# Mutations in a minibinder against 2-amino-4-hydroxy-6-hydroxymethyldihydropteridine diphosphokinase

The target is 2-amino-4-hydroxy-6-hydroxymethyldihydropteridine diphosphokinase from Thermoclostridium stercorarium.

Target sequence: MDDIILSLGSNIGDREKNLKTALYHIIQNPCISLVAVSNIYNTEPVGYVDQGPFLNLCVSIQTTLNPYELLSSLQNIERLMQRERNIRWGPRNIDIDIIFYRDEVINEENLIIPHPRYKERNFVIIPLLDICEKALIPKFKSMIRQEGRVELYRKFNLNELLEEVKIIQNSKIFL

Starting minibinder: MAELSEELQNQLEVLLELYRIAVKRSGENAEQGRRYRILLIRVMMKILKREGGLSEEEAEEVVERYLRRI

Folding the sequences together gives this model.
């Protein structure tokens, strides 16, 4: 696989705004560029059900960052967005996970690629089908589980992302 | 020159506009501008070859046309 795939999720606050704001921060890194973005899906949490429903999407990127530098950059975005909420010590409003980094296989204490549980997660697999290479669609479809309900929430694409980026940029005039 | 579908043309136009926004946001930082430009080229090449079915040479010609706009 030649793709670098991220999975984004939010289950707190304005979930859709959180996803779009995270994508905005990702593309503001001069070492990262977007290739494709999936639709947005409403999903049930896997495992215990004492969390609210998520909104999830996947995005494909190109980057000059190595996997560890990419991880650090994405973690900085998660922390930045927590601060923008003005709620210190609260739960994160955004989760950003690296699912694949091309053909890399990494099994380290703080970084495992491919993501160790992606095959168990319909909320990763189903958005991934929107943006993956066509030859890989049958493989990923075969991983879809009966558990972990995922429903289309909103059609989304690069055109809609562009319009959201313009809105966010205008609202942050003094950054 | 290969003929591009309307969908592919729209995708390239969006990528170019996202690039312009990112460069403007970076201010006059020439090094960051160069990094954004390199990545834009890589993304356009990838999309043209994978989605458009273009050869390496055909994709390069299209990318050069888009880059002249910036």
């Amino acid at each position: 696989m030649d793709d670098i795939i991220l999975s984004l999720g939010s289950n707190i606050g304005d979930r859709e705004k959180n996803l779009k704001t995270a994508l905005y921060h990702i593309i503001q890194n001069p070492c990262i560029s977007l290739v494709a973005v999936s639709n947005i899906y409403n999903t049930e949490p896997v495992g215990y059900v004492d969390q609210g429903p998520f909104l999830n999407l996947c995005v494909s990127i190109q980057t000059t960052l190595n996997p560890y530098e990419l991880l650090s950059s994405l973690q900085n975005i998660e922390r930045l967005m927590q601060r923008e909420r003005n709620i210190r010590w609260g739960p994160r409003n955004i989760d950003i996970d690296i699912i694949f980094y091309r053909d890399e296989v990494i099994n380290e204490e703080n970084l495992i690629i491919p993501h160790p549980r992606y095959k168990e997660r319909n909320f990763v697999i189903i958005p991934l089908l929107d943006i993956c290479e066509k030859a890989l669609i049958p493989k990923f479809k075969s991983m879809i589980r009966q558990e972990g309900r995922v429903e289309l929430y909103r059609k989304f694409n690069l055109n809609e992302l562009l319009e959201e980026v313009k809105i966010i940029q205008n609202s942050k005039i003094f950054l | 020159m290969a003929e591009l579908s309307e969908e592919l043309q729209n995708q390239l136009e969006v990528l170019l506009e996202l690039y312009r926004i990112a460069v403007k946001r970076s201010g006059e930082n020439a090094e960051q501008g160069r990094r954004y430009r390199i990545l834009l080229i890589r993304v356009m090449m990838k999309i043209l070859k994978r989605e458009g079915g273009l050869s390496e040479e055909e994709a390069e010609e299209v990318v050069e046309r888009y880059l002249r706009r910036i």

All structures and binding effects described here are computed predictions, not measurements.

Step 1. Arg50Tyr, in the binder's second helix, ranks far lower than the starting design. Arg50 forms salt bridges with target Asp3 and Glu133, whereas the variant has no reliable modelled pose. Tyrosine carries no charge, so the loss probably reflects this acidic patch's need for a positive partner.

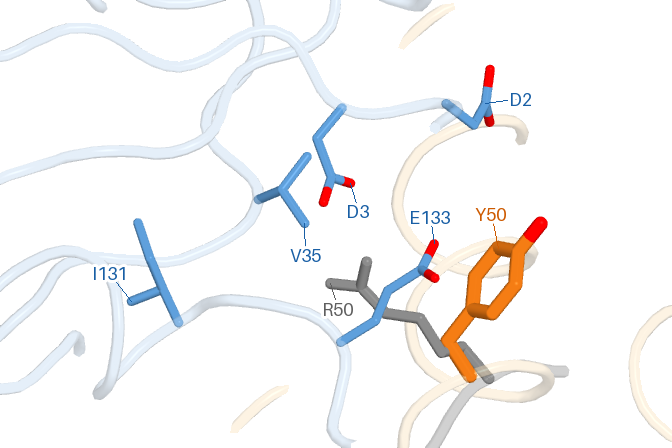
Binder mutation Arg50Tyr near target Asp2, Asp3 and Glu133, with the old side chain gray, the new one orange and target residues blue. The close-ups each come from a single predicted structure, whose polar contacts are dashed; the text counts only contacts that most of the models share.

Step 2. Leu18Tyr with Tyr36Leu underperforms the starting design heavily in silico. Leu18, in the first helix, rests against target Leu162 and Val165. Tyr36, in the second, hydrogen-bonds to the backbone of target Gln28 and lies over Asn29 and Pro30. The variant cannot be placed with confidence. Crowding at position 18 or the missing hydroxyl at 36 could be responsible.

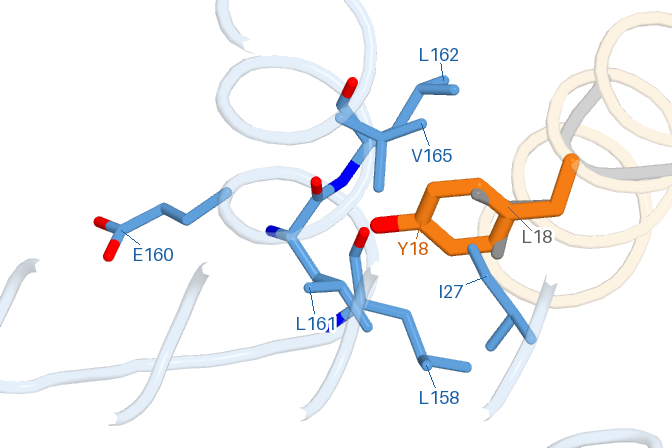
Leu18Tyr laid onto the earlier design's pose, near target Leu158, Leu162 and Val165.

Step 3. Gln32Trp and Tyr36Val, both in the second helix, give a poorer predicted binder. Trp32 meets only target Pro30, as glutamine does. Val36 keeps Pro30 but loses Asn29 and the bond to Gln28, and binder Arg25 releases target Tyr24. Valine's short, nonpolar side chain is a plausible cause, though neither mutation is tested alone.

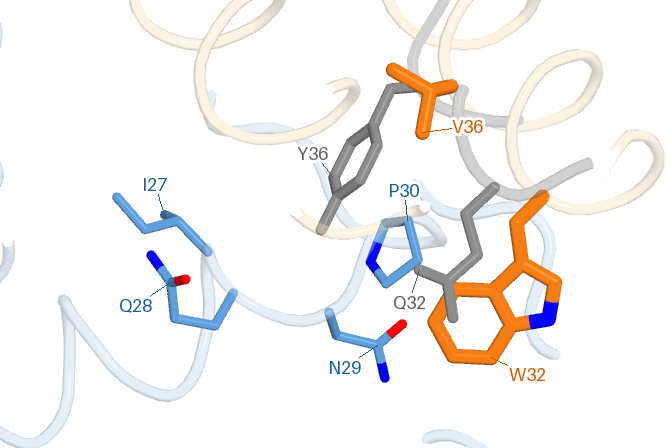
Gln32Trp and Tyr36Val beside target Ile27, Gln28, Asn29 and Pro30.

Step 4. Ile21Leu, in the first helix, ranks far higher and is carried forward as the best design so far. Ile21 touches target Val165, while Leu21 lies against Gln169 and hydrogen-bonds to it through its own backbone. Binder Arg25 trades target Tyr24 for bonds to Gln169 and the Ile27 backbone. Leucine branches farther from the main chain than isoleucine, which may let the two helices settle together better.

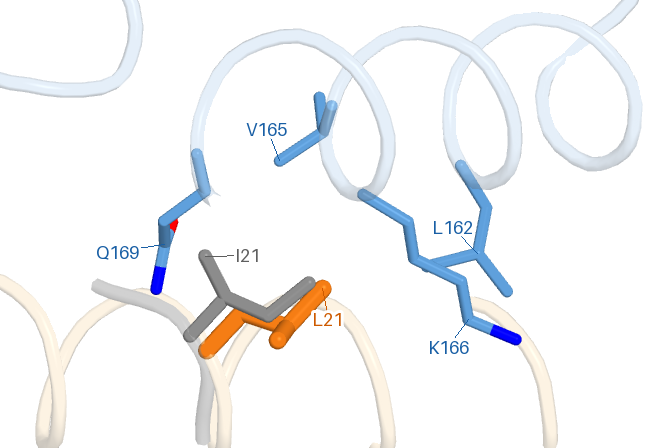
Ile21Leu beside target Leu162, Val165, Lys166 and Gln169.

Step 5. With Ala22Lys, in the first helix, the design is less likely to bind, by the model. Ala22 has no stable target contact, and lysine reaches the backbone of target Ile27, Asn29 and Ile32. Binder Arg25, however, loses its bonds to Ile27 and Gln169. The new bonds may not repay the cost of confining a charged group and disturbing its neighbours.

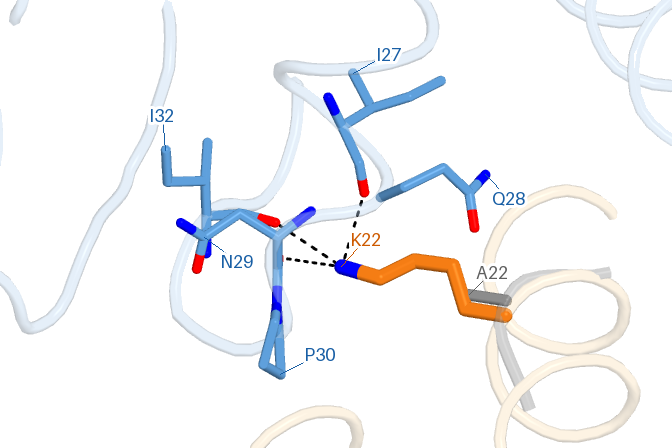
Ala22Lys near target Ile27, Asn29 and Ile32.

Step 6. Leu39Lys with Ile47Trp, both in the second helix, ranks far worse than the best design so far. Leu39 nestles among target Cys31, Ile32, Ser33, Gln62 and Thr63, and Ile47 covers Val35. No dependable pose emerges for the variant. Burying a charge at 39 or adding a bulky ring at 47 could each spoil the fit.

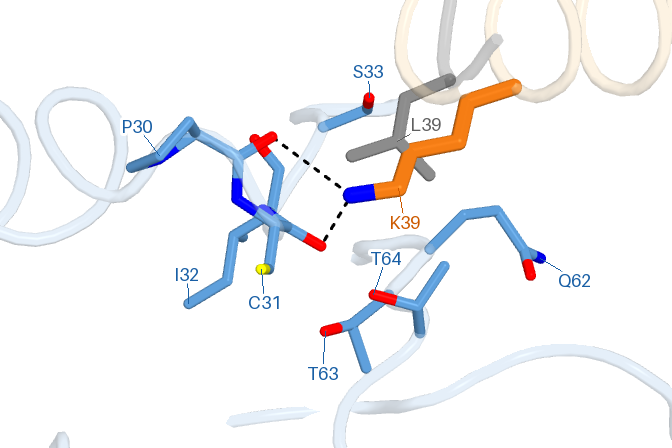
Leu39Lys among target Cys31, Ile32, Ser33, Gln62 and Thr63.

Step 7. Ser26Asn, in the first helix, yields a much poorer predicted binder. Ser26 has no persistent contact with the target, yet the variant's placement becomes uncertain. The contacts do not explain this result.

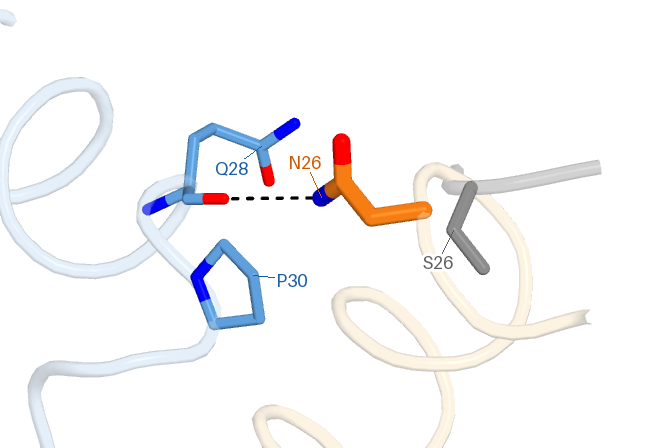
Ser26Asn near target Gln28 and Pro30.

Step 8. The pair Leu18Val and Leu39His ranks far lower, again without a trustworthy pose. Valine may be too short to preserve binder Leu18's contacts with target Leu162 and Val165. Histidine puts a polar ring where Leu39 fits against target Cys31 to Ser33, Gln62 and Thr63. Either helix could be the source of the loss.

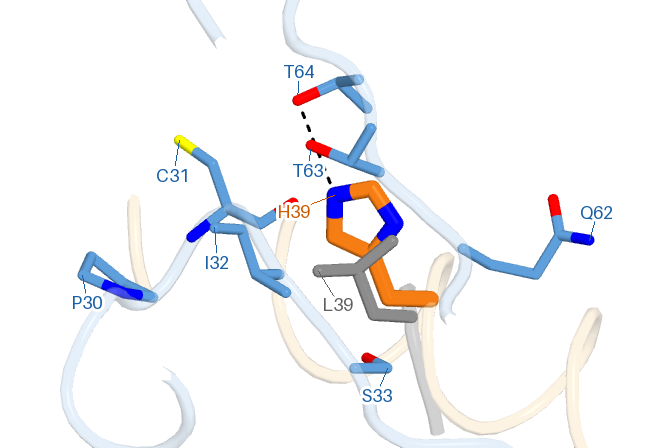
Leu39His among target Cys31, Ile32, Ser33, Gln62 and Thr63.

Step 9. Asn10Val and Arg25His, both in the first helix, underperform by a wide margin in silico. Position 10 only grazes the target with either side chain, and His25 loses arginine's contacts with target Ile27, Gln28 and Gln169. The binder shifts: its Glu7 and Gln11 meet target Asn159, while Val14 leaves Leu158 and Asn159, and Glu17 leaves Leu162. This displacement may account for the drop, but it cannot be assigned to one mutation.

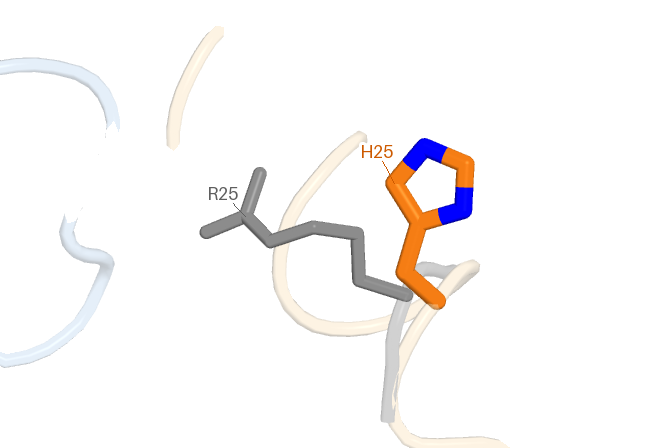
Arg25His, with the old binder laid onto the new pose and no target residue close enough to be drawn.

Step 10. Arg25Ala with Arg42Gln ranks better, and both are carried forward in the new best design so far. Ala25 gives up arginine's hydrogen bonds and only brushes the target. In the second helix, Arg42 scarcely reaches target Thr64, whereas Gln42 lies against Gln62 and hydrogen-bonds to it. Binder Leu21 gains target Val165 and Tyr36 gains a bond to the Ile27 backbone, though Lys46 loses Val35. Arg25 is therefore dispensable here. Shorter, neutral side chains may allow a closer fit, but their separate contributions are unknown.

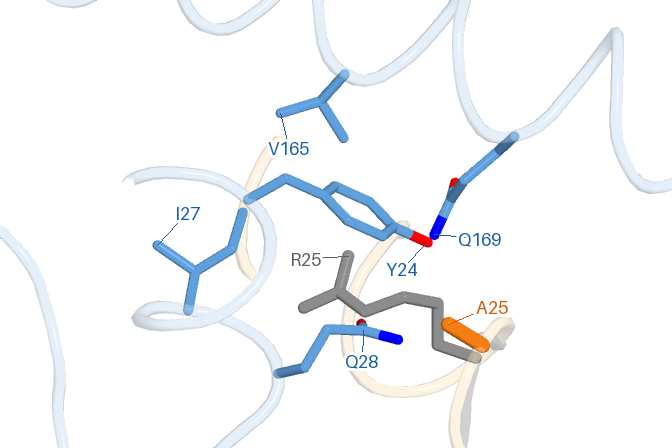
Arg25Ala near target Tyr24, Ile27, Gln28 and Gln169.

Step 11. Glu13Arg plus Ala22Lys, in the first helix, makes binding far less likely, by the model. Position 13 stays clear of the target. Ala22 just skims target Ile27, while Lys22 again bonds to the backbone of Ile27, Asn29 and Ile32. Binder Tyr36 loses both backbone bonds and its contact with Asn29. Lysine may be competing for the same stretch of target, although the charge reversal at 13 could also contribute.

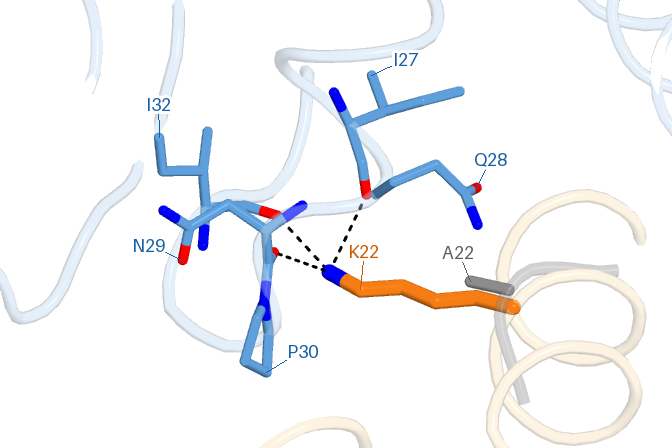
Ala22Lys beside target Ile27, Gln28, Asn29 and Ile32.

Step 12. Combining Ala22Lys with Val43Ser gives a design that ranks lower. Lys22 makes the same backbone bonds and touches target Gln28. In the second helix, Ser43 exchanges valine's packing against target Val35 and Gln62 for hydrogen bonds to Ser33 and the Leu34 backbone. Binder Gln11, Leu15 and Leu39 pick up contacts, but Leu21 loses target Val165, and Gln32 and Arg35 lose Pro30. The added bonds apparently do not offset the lost packing.

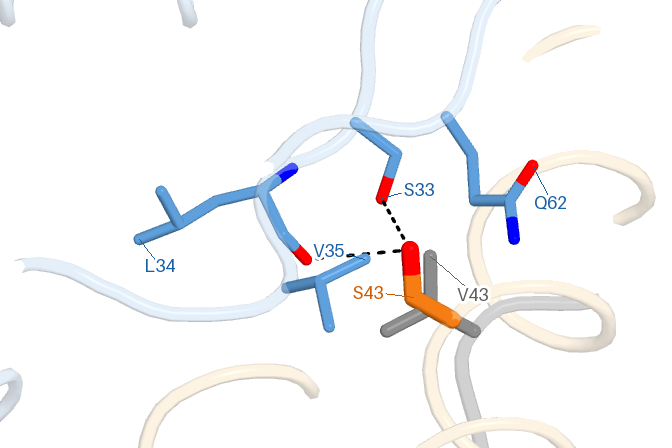
Val43Ser near target Ser33, Leu34, Val35 and Gln62.

Step 13. Ala30Pro, early in the second helix, ranks much worse. Neither residue makes a lasting target contact, so the interface offers no explanation. Proline restricts the backbone and lacks an amide hydrogen, and it may disturb the binder's own fold.

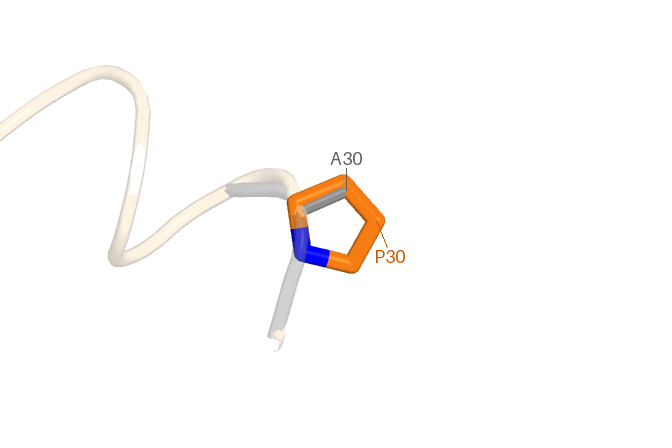
Ala30Pro, with the old binder laid onto the new pose and no target residue close enough to be drawn.

Step 14. Val43Ser alone is a far poorer predicted binder than the best design so far. Serine again bonds to target Ser33 and the Leu34 backbone instead of packing against Val35 and Gln62. The bonds from binder Tyr36 to target Ile27 and from binder Gln42 to target Gln62 also disappear. Valine's nonpolar bulk probably helps seat the second helix on the target's strands.

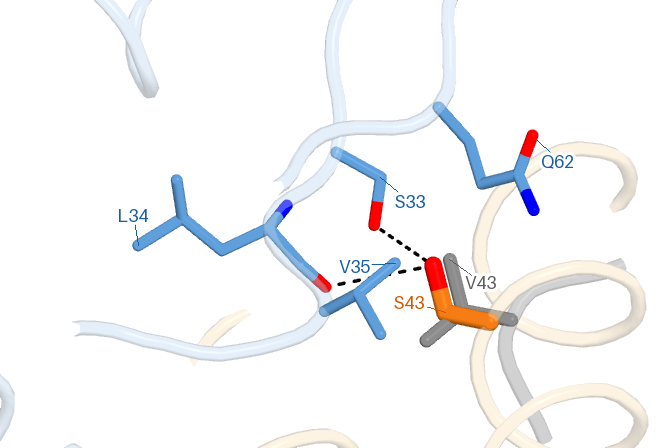
Val43Ser beside target Ser33, Leu34, Val35 and Gln62.

Step 15. Ser26Asn with Ile41Thr ranks about level with the best design so far and is not kept. Asn26 makes a glancing contact with target Gln28, position 41 in the second helix remains off the interface, and binder Leu15 gains target Leu158. The large penalty of step 7 is absent, but positions 25, 41 and 42 all differ from that variant, so the reason is unresolved.

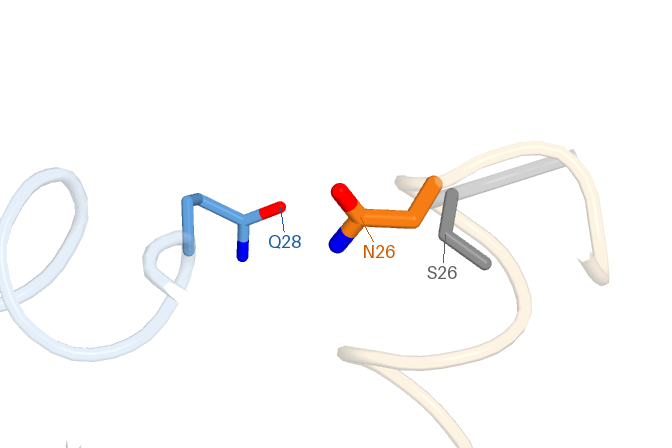
Ser26Asn near target Gln28.

Step 16. Gln11Asn together with Val43Ser underperforms in silico. Asn11, in the first helix, touches target Leu158, where glutamine has no regular contact, and binder Lys46 regains target Val35. Ser43 makes the same exchange as in step 14, and binder Tyr36 and Gln42 lose the same bonds. The drop is smaller than with Val43Ser alone, suggesting that Asn11 partly compensates.

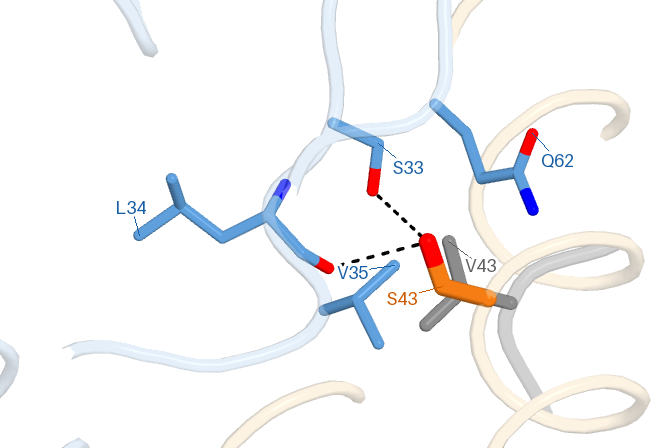
Val43Ser with target Ser33, Leu34, Val35 and Gln62.

The best design overall comes from step 10 and carries Ile21Leu, Arg25Ala and Arg42Gln. It ranks far higher than the starting design, and its interface is predicted with confidence.

Final minibinder: MAELSEELQNQLEVLLELYRLAVKASGENAEQGRRYRILLIQVMMKILKREGGLSEEEAEEVVERYLRRI

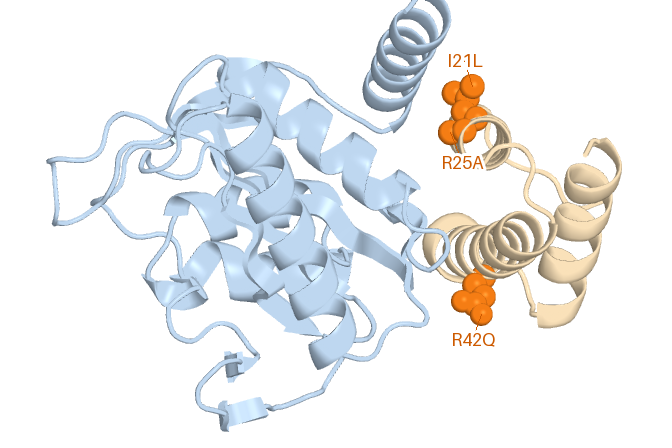
The final complex, with the target pale blue, the binder pale orange and side chains that differ from the start as orange spheres.

On the binder's first helix, the predictions favor aliphatic side chains at Val14, Leu18 and Leu21, facing target Leu158, Leu162, Val165 and Gln169, with Glu17 also against Leu162. Leucine at 21 is the one gain traced to a single mutation. Alanine suits position 22 better than lysine and is sufficient at 25 when paired with Gln42.

On the second helix, they favor Tyr36, whose hydroxyl can reach the backbone of target Ile27 and Gln28, with Gln32 and Arg35 against Pro30. Nonpolar Leu39, Val43 and Ile47 cover the surface around target Ser33, Val35 and Gln62, and Gln42 adds a hydrogen bond to Gln62. Positive Lys46 and Arg50 meet the acidic patch of target Asp2, Asp3 and Glu133. The preferences at 18, 36, 39 and 47 rest on paired mutations and are less certain.

The predictions argue against tyrosine at 50, proline at 30, lysine at 22 and serine at 43, and asparagine at 26 depends on context. Lys22 and Ser43 both add hydrogen bonds, yet every design carrying either ranks lower, so the model favors new polar contacts only where the existing packing and bonds are preserved.